# Pairing with a strand edge: an annotated walk through minibinder variants

A histidine in a strand is the most distinctive residue of this site: it offers a binder both an aromatic ring and polar nitrogen atoms, while most of its neighbors are either greasy or charged. It belongs to the target, the isoaspartyl peptidase/L-asparaginase of Francisella tularensis, from a family of enzymes that cleave isoaspartyl peptides and asparagine. The binder is a minibinder of 94 residues. Every structure and every change in binding described here is the output of a computational model, not an experimental observation.

Target sequence: PIIGAGSYADSRYGACACTHTGEMAIRCSTARSVVLYMKMGMSVKDSVLEAVKDLRHLKTGYRDDLTSHALDNQDTHNVAIFKGS

Starting design: PSPLFRRFVRLLERLQREARSARDVKRMIRRFARRNARRIRLGSMRLDRDEDGNPVVVAVLVSRRGRRVADIDVTLGDNEVLGAKLTYRAAALN

This is the structural model for those sequences.
């Protein structure tokens, strides 16, 4: 398991685990947003991108690499690695 | 997750750490495709640009039947990778 990862799963729509510099509550909120966007009909890829945009607008000082692992209910995986500042 | 998926993830990590140019990225992706030729082949690879004008290497890897297994997008800055993304479709290998 990834220690410190925020995660969220909903068997109807998918799951996401992510790491970044935010507190655990924020990491979990980011993961939940990915699943929520998929619930709204967005692809797993677009859901991750939208959640990352949300995080950037809500959090100043984002410093570390971000890693996101998301999976939709069609067994499509999205892995994104972004360089921190 | 399958062994092939884990190999793709390791490739993504190596790209971010080691690649310094679009040429590096292309070379590493071609080598990966050759090393895994029993399952996949390179379907396409091009150099594109993102909304900010950064170069992006865009690669599609397909199964032996031509089904889309993976998309890899690698965004480049000055002598470094700014980000790397993998979309992997396990069902394409069934």
């Amino acid at each position: 398991p990834i220690i410190g990862a925020g995660s969220y799963a909903d068997s109807r729509y998918g799951a996401c685990a992510c790491t970044h510099t935010g507190e655990m509550a924020i990491r979990c909120s980011t993961a939940r947003s990915v699943v929520l966007y998929m619930k709204m009909g967005m692809s797993v890829k677009d859901s991750v991108l939208e959640a990352v945009k949300d995080l950037r607008h809500l959090k100043t000082g984002y410093r570390d690499d971000l890693t996101s692992h998301a999976l939709d209910n069609q067994d499509t995986h999205n892995v994104a690695i972004f360089k921190g500042s | 997750p399958s062994p092939l998926f884990r190999r793709f993830v390791r490739l993504l990590e190596r790209l971010q750490r080691e690649a310094r140019s679009a040429r590096d990225v292309k070379r590493m992706i071609r080598r990966f495709a050759r090393r895994n030729a029993r399952r996949i082949r390179l379907g396409s690879m091009r150099l594109d640009r993102d909304e900010d004008g950064n170069p992006v290497v865009v690669a599609v890897l397909v199964s032996r039947r031509g089904r889309r297994v993976a998309d890899i997008d690698v965004t480049l800055g000055d002598n470094e990778v700014l980000g790397a993304k993998l979309t992997y479709r396990a069902a394409a290998l069934n």

The histidine is the target's His77. Its strand runs on through Asn78, Val79, Ala80, Ile81 and Phe82 to Lys83, which sits in a loop. Nearby target helices add positive charge through Lys45, Lys53 and Arg56, and a nonpolar side chain through Leu49.

The starting design meets this surface with two main elements. Its strand 4 lines up with the target strand, and the backbones of binder residues Leu82, Ala84, Leu86 and Tyr88 hydrogen bond to those of target Lys83, Ile81, Val79 and His77. Its helix 1 lays Phe5, Leu12 and Gln16 over the same strand. Two acidic binder residues, Asp73 and Glu80, form salt bridges with target Lys45 and Lys83.

Each variant below is built from the best design so far, which is replaced only when a variant is predicted to bind better. Try to guess each result from the old contacts before reading on.

## Leu86 to Lys

Leu86 sits in the middle of binder strand 4. Its side chain rests against target Val79, and its backbone hydrogen bonds to the backbone of the same residue. The mutation swaps a greasy side chain for a long, charged one.

The variant is a poorer predicted binder, so the starting design remains the best design so far. The model does not place the variant with confidence, so no new contacts can be read. A likely reason is that a charged lysine is a poor partner for the nonpolar valine.

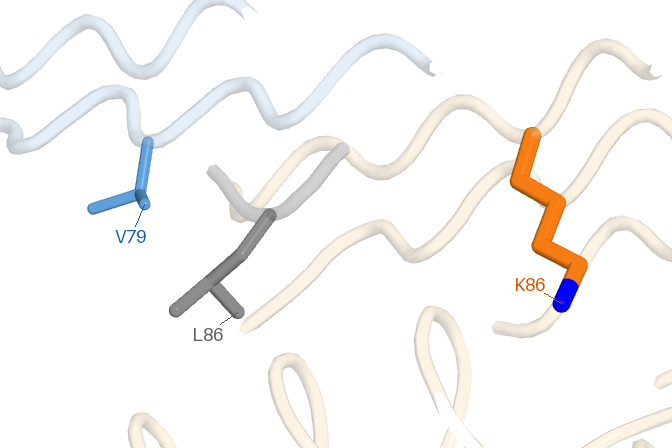
Leu86 to Lys beside target Val79, with the variant laid onto the earlier design's pose; the old side chain is gray, the new one orange and the target's residues blue. The close-ups each come from a single predicted structure, whose polar contacts are dashed; a bond that most other predictions lack is treated as absent in the text.

## Glu80 to Leu

Glu80 lies in a binder loop just before strand 4. It contacts target Lys83 and forms a salt bridge with it. Leucine is of similar size but carries no charge.

This mutation is predicted to be deleterious, and the starting design stays in place. The variant's own contacts are too uncertain to interpret. The loss of a negative charge opposite a lysine probably accounts for at least part of the drop.

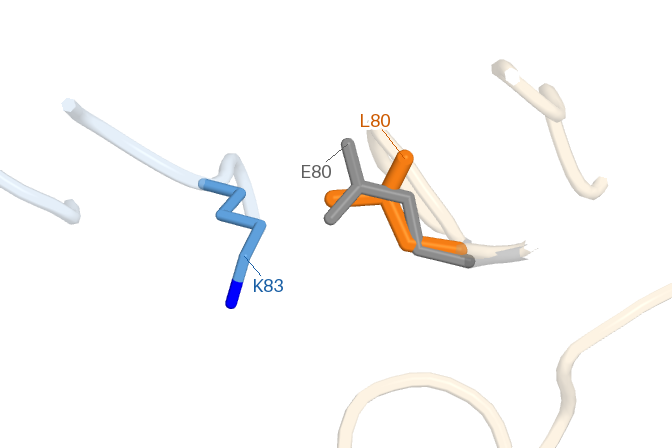
Glu80 to Leu, shown with target Lys83.

## Leu12 to Phe with Arg89 to Ser

Two mutations come together here. Leu12, in helix 1, packs against target Val79 and Ile81. Arg89, near the end of strand 4, only grazes target Asp75 and Thr76. Phenylalanine enlarges the first side chain, and serine shortens the second and removes its charge.

The pair scores below the best design so far, which is kept. No reliable binding pose emerges for it, and the two mutations cannot be separated by this variant alone. One possibility is that the bulkier ring fits less well where leucine already fills the space between helix and strand.

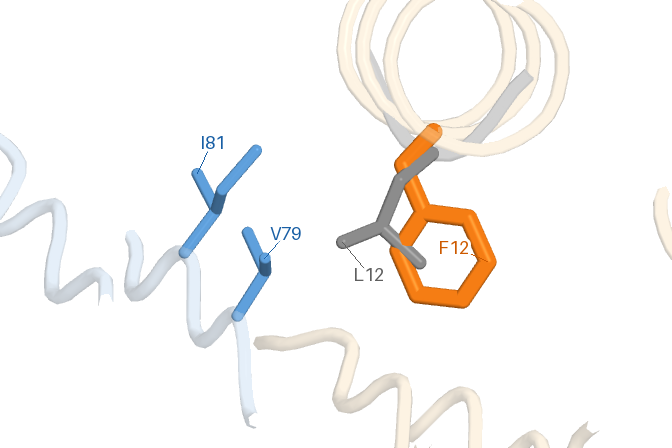
Leu12 to Phe near target Val79 and Ile81, with the variant laid onto the earlier design's pose.

## Asp73 to Ser

Asp73 is in binder strand 3, away from the strand pairing, and forms a salt bridge with target Lys45. Serine is small and polar but uncharged.

The variant is a poorer predicted binder, and the starting design carries on. The modelled interface is not trustworthy enough to show what Ser73 does. The simplest inference is that serine cannot replace the charge attraction to the lysine.

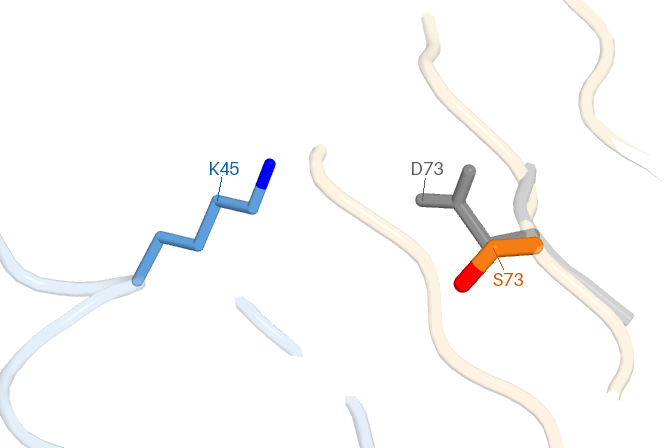
Asp73 to Ser, shown with target Lys45.

## Phe5 to Tyr

Phe5 lies near the start of helix 1 and packs on target His77 and Val79. Tyrosine keeps the aromatic ring and adds one hydroxyl group, making this among the gentlest of swaps.

Even so, the mutation is predicted to be deleterious, and Phe5 is retained. The model gives no dependable contacts for Tyr5, so the result is not explained directly. Perhaps the added polar group is unwelcome in a contact that is partly nonpolar.

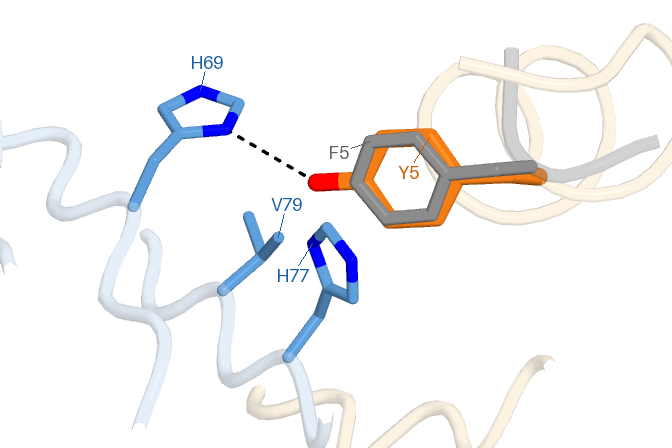
Phe5 to Tyr, shown with target His69, His77 and Val79.

## Glu80 to Met with Ala84 to Leu

This variant returns to Glu80, the salt-bridge partner of target Lys83, and also changes Ala84. Ala84 is in strand 4, where its backbone hydrogen bonds to that of target Ile81. Methionine removes the charge at 80, and leucine puts a larger side chain at 84.

The double variant scores below the best design so far, and neither mutation is carried forward. Its pose is uncertain, and the blame cannot be divided between the two. The result at 80 does agree with the earlier leucine variant: both replacements are uncharged, and both come with a poorer prediction.

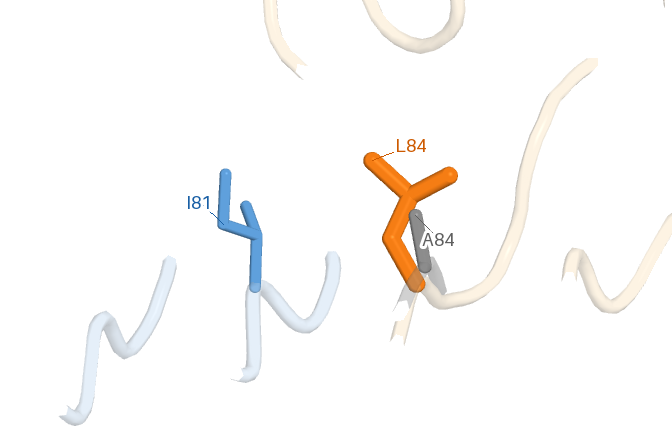
Ala84 to Leu near target Ile81, with the variant laid onto the earlier design's pose.

## Tyr88 to Arg

Tyr88, late in strand 4, packs its ring on target His77 while its backbone hydrogen bonds to the backbone of that histidine. Arginine is long and positively charged, and has no aromatic ring.

The variant is a poorer predicted binder, leaving the starting design as the reference. How Arg88 would sit is not resolved by the model. The loss of aromatic contact with the histidine is a plausible cause.

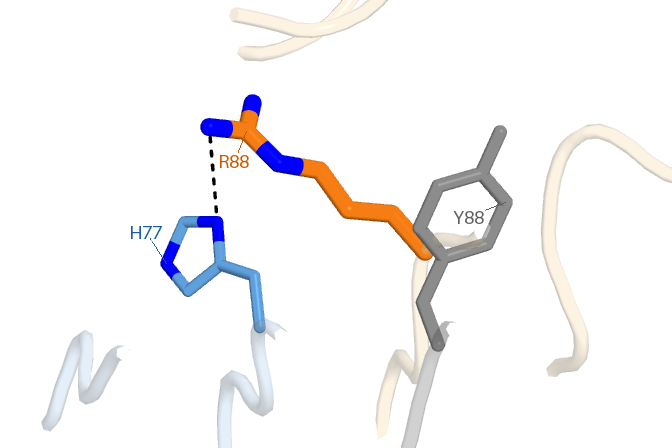
Tyr88 to Arg, shown with target His77.

## Glu13 to Asp with Arg89 to Asn

Both binder residues lie at the margins of the interface. Glu13, in helix 1, makes only slight contact with target Ile81, and Arg89 makes similarly slight contact with Asp75 and Thr76. Aspartate is one carbon shorter than glutamate with the same charge; asparagine is shorter than arginine and neutral.

Together the mutations are predicted to be deleterious, and the starting design is still the best design so far. With such weak contacts beforehand and no confident placement afterward, the interface offers no clear explanation.

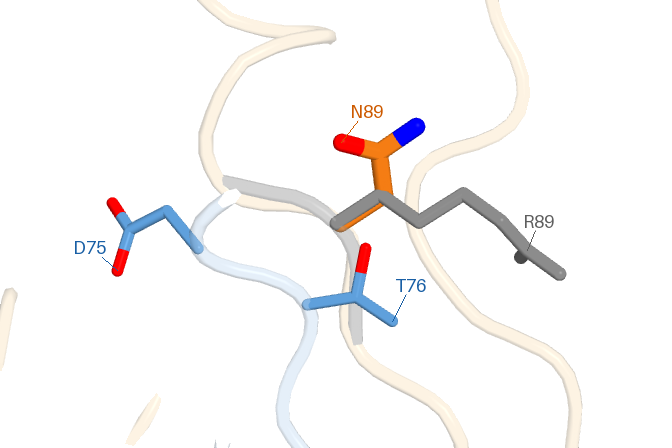
Arg89 to Asn near target Asp75 and Thr76, with the variant laid onto the earlier design's pose.

## Gly83 to Ala

Gly83 is in strand 4, between two residues whose backbones pair with the target. Having no side chain, it touches target Ile81 and Phe82 only lightly. Alanine adds a single methyl group.

The variant is a far better predicted binder, and it becomes the best design so far. Ala83 now packs on target Phe82. The small nonpolar group probably suits the phenylalanine, and alanine is also less flexible than glycine, which may help the strand hold its shape.

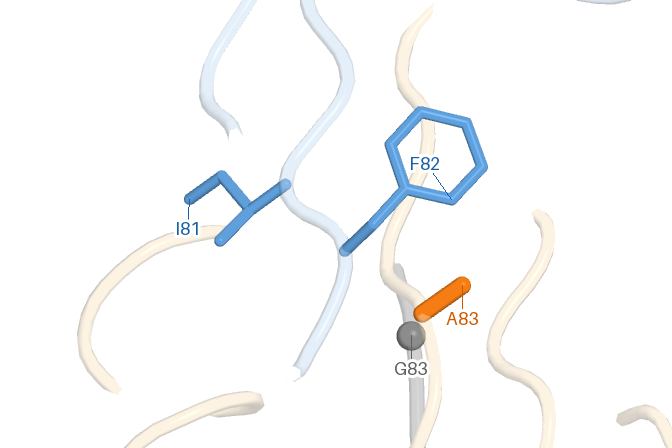
Gly83 to Ala, shown with target Ile81 and Phe82.

## Ala84 to Tyr

Ala84 comes up again, this time alone and in the design that carries Ala83. Its backbone still pairs with target Ile81. Tyrosine places a large aromatic side chain where there was only a methyl group.

This variant scores far below the best design so far, so Ala84 stays. The model finds no pose it trusts. Crowding is the likely problem, and the poorer result of the earlier pair containing leucine at 84 is consistent with that.

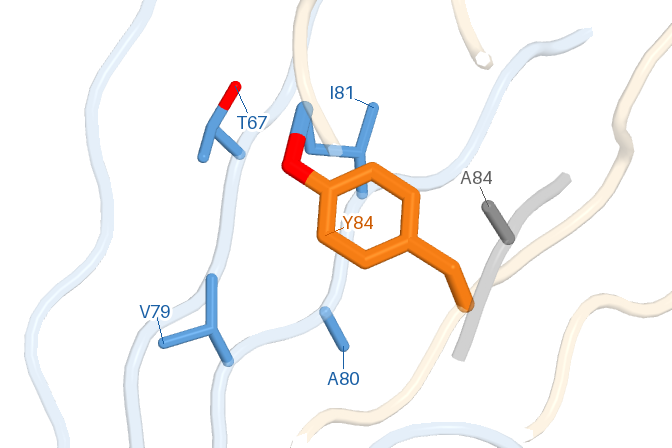
Ala84 to Tyr, shown with target Thr67, Val79, Ala80 and Ile81.

## Leu82 to Phe with Leu86 to Val

Both residues are in strand 4. Leu82 pairs backbone to backbone with target Lys83. Leu86 packs on target Val79, pairs with its backbone, and in the current design also uses its own backbone to hydrogen bond to Asn78. Phenylalanine is bulkier than leucine; valine is shorter.

The pair is a much poorer predicted binder, and the design with Ala83 is kept. No dependable contacts are available, and neither mutation can be singled out. Valine may simply reach less far toward the target's own valine, but the phenylalanine could matter as much.

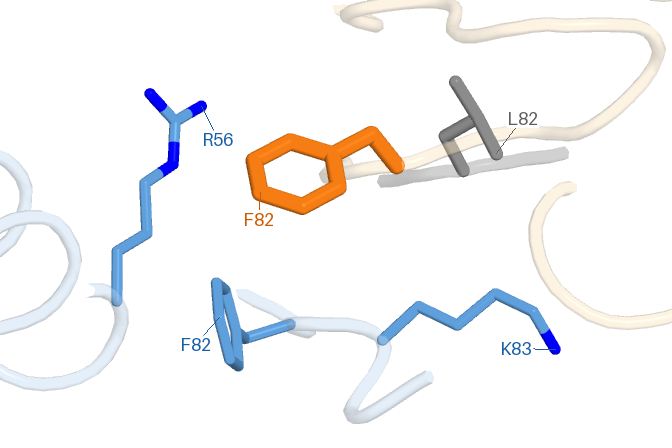
Leu82 to Phe, shown with target Arg56, Phe82 and Lys83.

## Gln16 to Tyr with Val81 to Ile

Gln16, in helix 1, packs on target Ile81. The binder's Val81, in the loop before strand 4, brushes target Lys83. Tyrosine brings a broad ring with a hydroxyl group, and isoleucine is slightly larger than valine.

The double variant is predicted to be beneficial and becomes the best design so far. Tyr16 now hydrogen bonds to target Asp65 and packs on Asp65, Ile81 and Lys83, while the binder's Ile81 still makes only slight contact with Lys83. Binder Lys85, itself unchanged, gains contact with target Phe82. The tyrosine's wider reach is the likelier source of the gain, though the mutations were not tested apart.

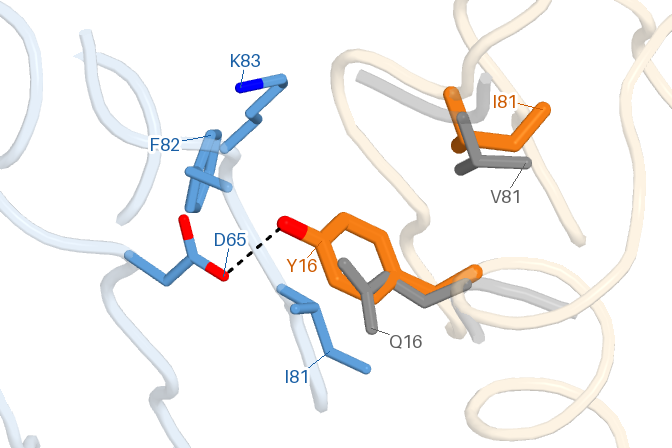
Gln16 to Tyr and Val81 to Ile, shown with target Asp65, Ile81, Phe82 and Lys83.

## Glu13 to Pro with Thr87 to Val

Glu13 remains a marginal helix 1 residue near target Ile81. Thr87, in strand 4, hydrogen bonds to target Asn78. Proline is a poor fit within most helices, and valine matches threonine in shape but lacks its hydroxyl group.

The pair scores far below the best design so far, which is unchanged. The predicted pose is unreliable. A disturbed helix and a lost hydrogen bond are both reasonable suspects, and this variant cannot choose between them.

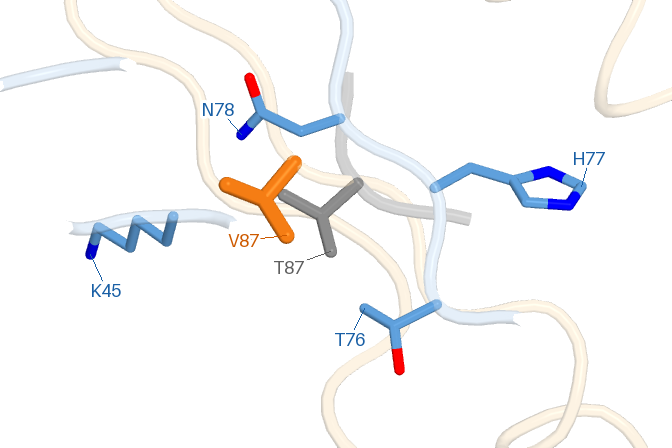
Thr87 to Val, shown with target Lys45, Thr76, His77 and Asn78.

## Lys85 to Arg

Lys85, in strand 4, packs on target Ala80 and Phe82. Arginine keeps the positive charge but ends in a larger, flatter group.

The variant is a better predicted binder, and Arg85 joins the best design so far. Its listed contacts are the same two, Ala80 and Phe82, so they do not explain the gain. Arginine's broader end group may cover the phenylalanine better, but that is only a suggestion.

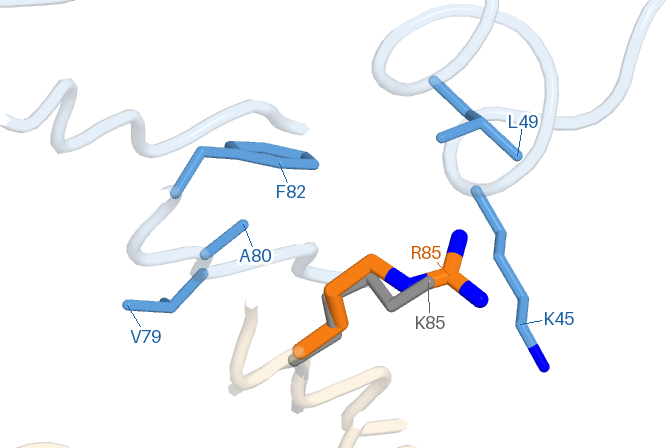
Lys85 to Arg, shown with target Lys45, Leu49, Val79, Ala80 and Phe82.

## Arg89 to Asn

Arg89 is now changed by itself. As before, it barely reaches target Asp75 and Thr76, and asparagine is shorter and uncharged.

The mutation is predicted to be neutral, so Arg89 is retained. Asn89 gains a hydrogen bond to target Thr76, which may offset whatever the arginine contributed. The result also hints that Glu13 to Asp was the costly half of the earlier pair, although that pair was tested in a different background.

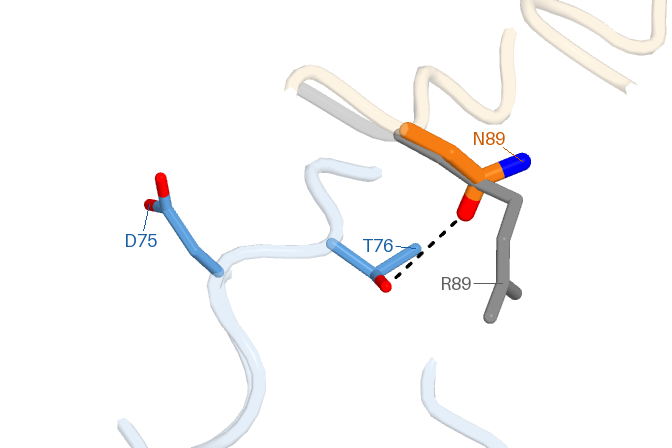
Arg89 to Asn, shown with target Asp75 and Thr76.

## Thr87 to Glu

Thr87 hydrogen bonds to target Asn78, as it has throughout. Glutamate is longer and negatively charged, yet can still hydrogen bond.

The variant is a far poorer predicted binder, and Thr87 stays. Glu87 does keep a hydrogen bond to Asn78 and packs on both Thr76 and Asn78, while binder Arg85 moves into contact with target Lys45. However, the backbone hydrogen bond from binder Leu86 to Asn78 disappears. The larger side chain may disturb the strand pairing, at a cost the added contacts do not repay.

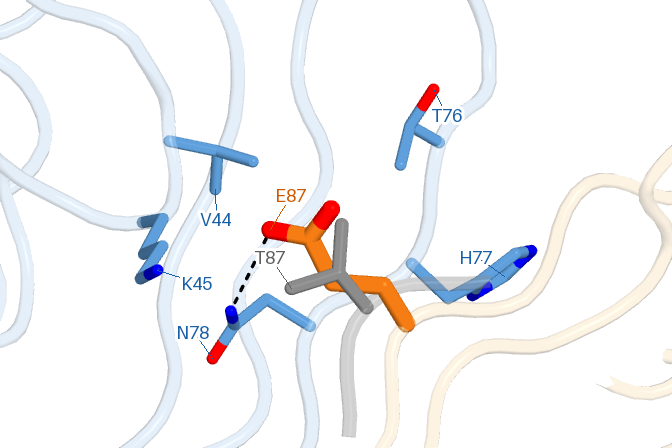
Thr87 to Glu, shown with target Val44, Lys45, Thr76, His77 and Asn78.

## Leu82 to Gln

Leu82 contributes its backbone pairing with target Lys83, with no side-chain contact of note. Glutamine is similar in length but polar.

Predicted binding is essentially unchanged, and Leu82 is kept. Gln82 makes the same backbone hydrogen bond to Lys83, which probably explains why the swap matters so little.

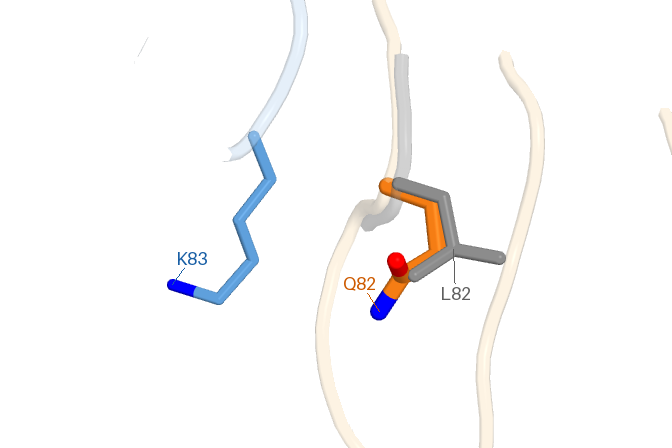
Leu82 to Gln, shown with target Lys83.

## The final design

The best design overall carries Gln16 to Tyr, Val81 to Ile, Gly83 to Ala and Lys85 to Arg, and it is a far better predicted binder than the starting design.

Final design: PSPLFRRFVRLLERLYREARSARDVKRMIRRFARRNARRIRLGSMRLDRDEDGNPVVVAVLVSRRGRRVADIDVTLGDNEILAARLTYRAAALN

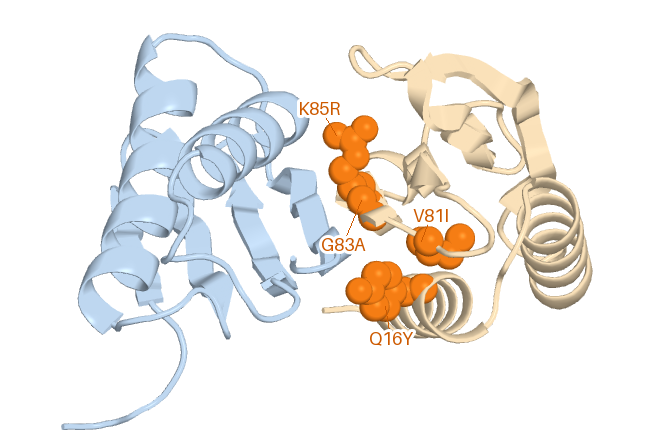
The whole final complex, with the target in pale blue, the binder in pale orange, and the side chains that differ from the starting design as orange spheres.

## What this target wants from a binder

The predictions favor a binder strand that pairs along the target strand from His77 to Lys83, with a helix covering the same residues. Within the strand, position 83 favors alanine over glycine, giving target Phe82 a small nonpolar contact. Position 84 should stay small: tyrosine there is strongly disfavored, and leucine appears only in a losing pair. Position 85 favors a long, positively charged side chain, with arginine ahead of lysine.

Leucine suits position 86 beside target Val79, and lysine does not; the case against valine is weaker, because it was tested with another mutation. Threonine is the best choice seen at 87, where glutamate is clearly disfavored even though it keeps the hydrogen bond to Asn78. Tyrosine at 88 is preferred to arginine against His77.

On the helix, position 5 favors phenylalanine, even over tyrosine. Leucine at 12 is a sensible default, though its only replacement was tested in a pair. Tyrosine at 16 looks attractive for reaching Asp65, Ile81 and Lys83, with the reservation that it arrived alongside isoleucine at 81.

Charge matters at the edges. The target's Lys45 and Lys83 favor acidic partners, here Asp73 and Glu80, and the uncharged replacements tried at those positions all accompany poorer predictions. Positions 82 and 89 are more forgiving, since glutamine and asparagine, respectively, are neutral there when tested alone. The broad things to avoid are bulk where the strands pair closely, charge against the target's valine, and the loss of an acidic group that faces a lysine.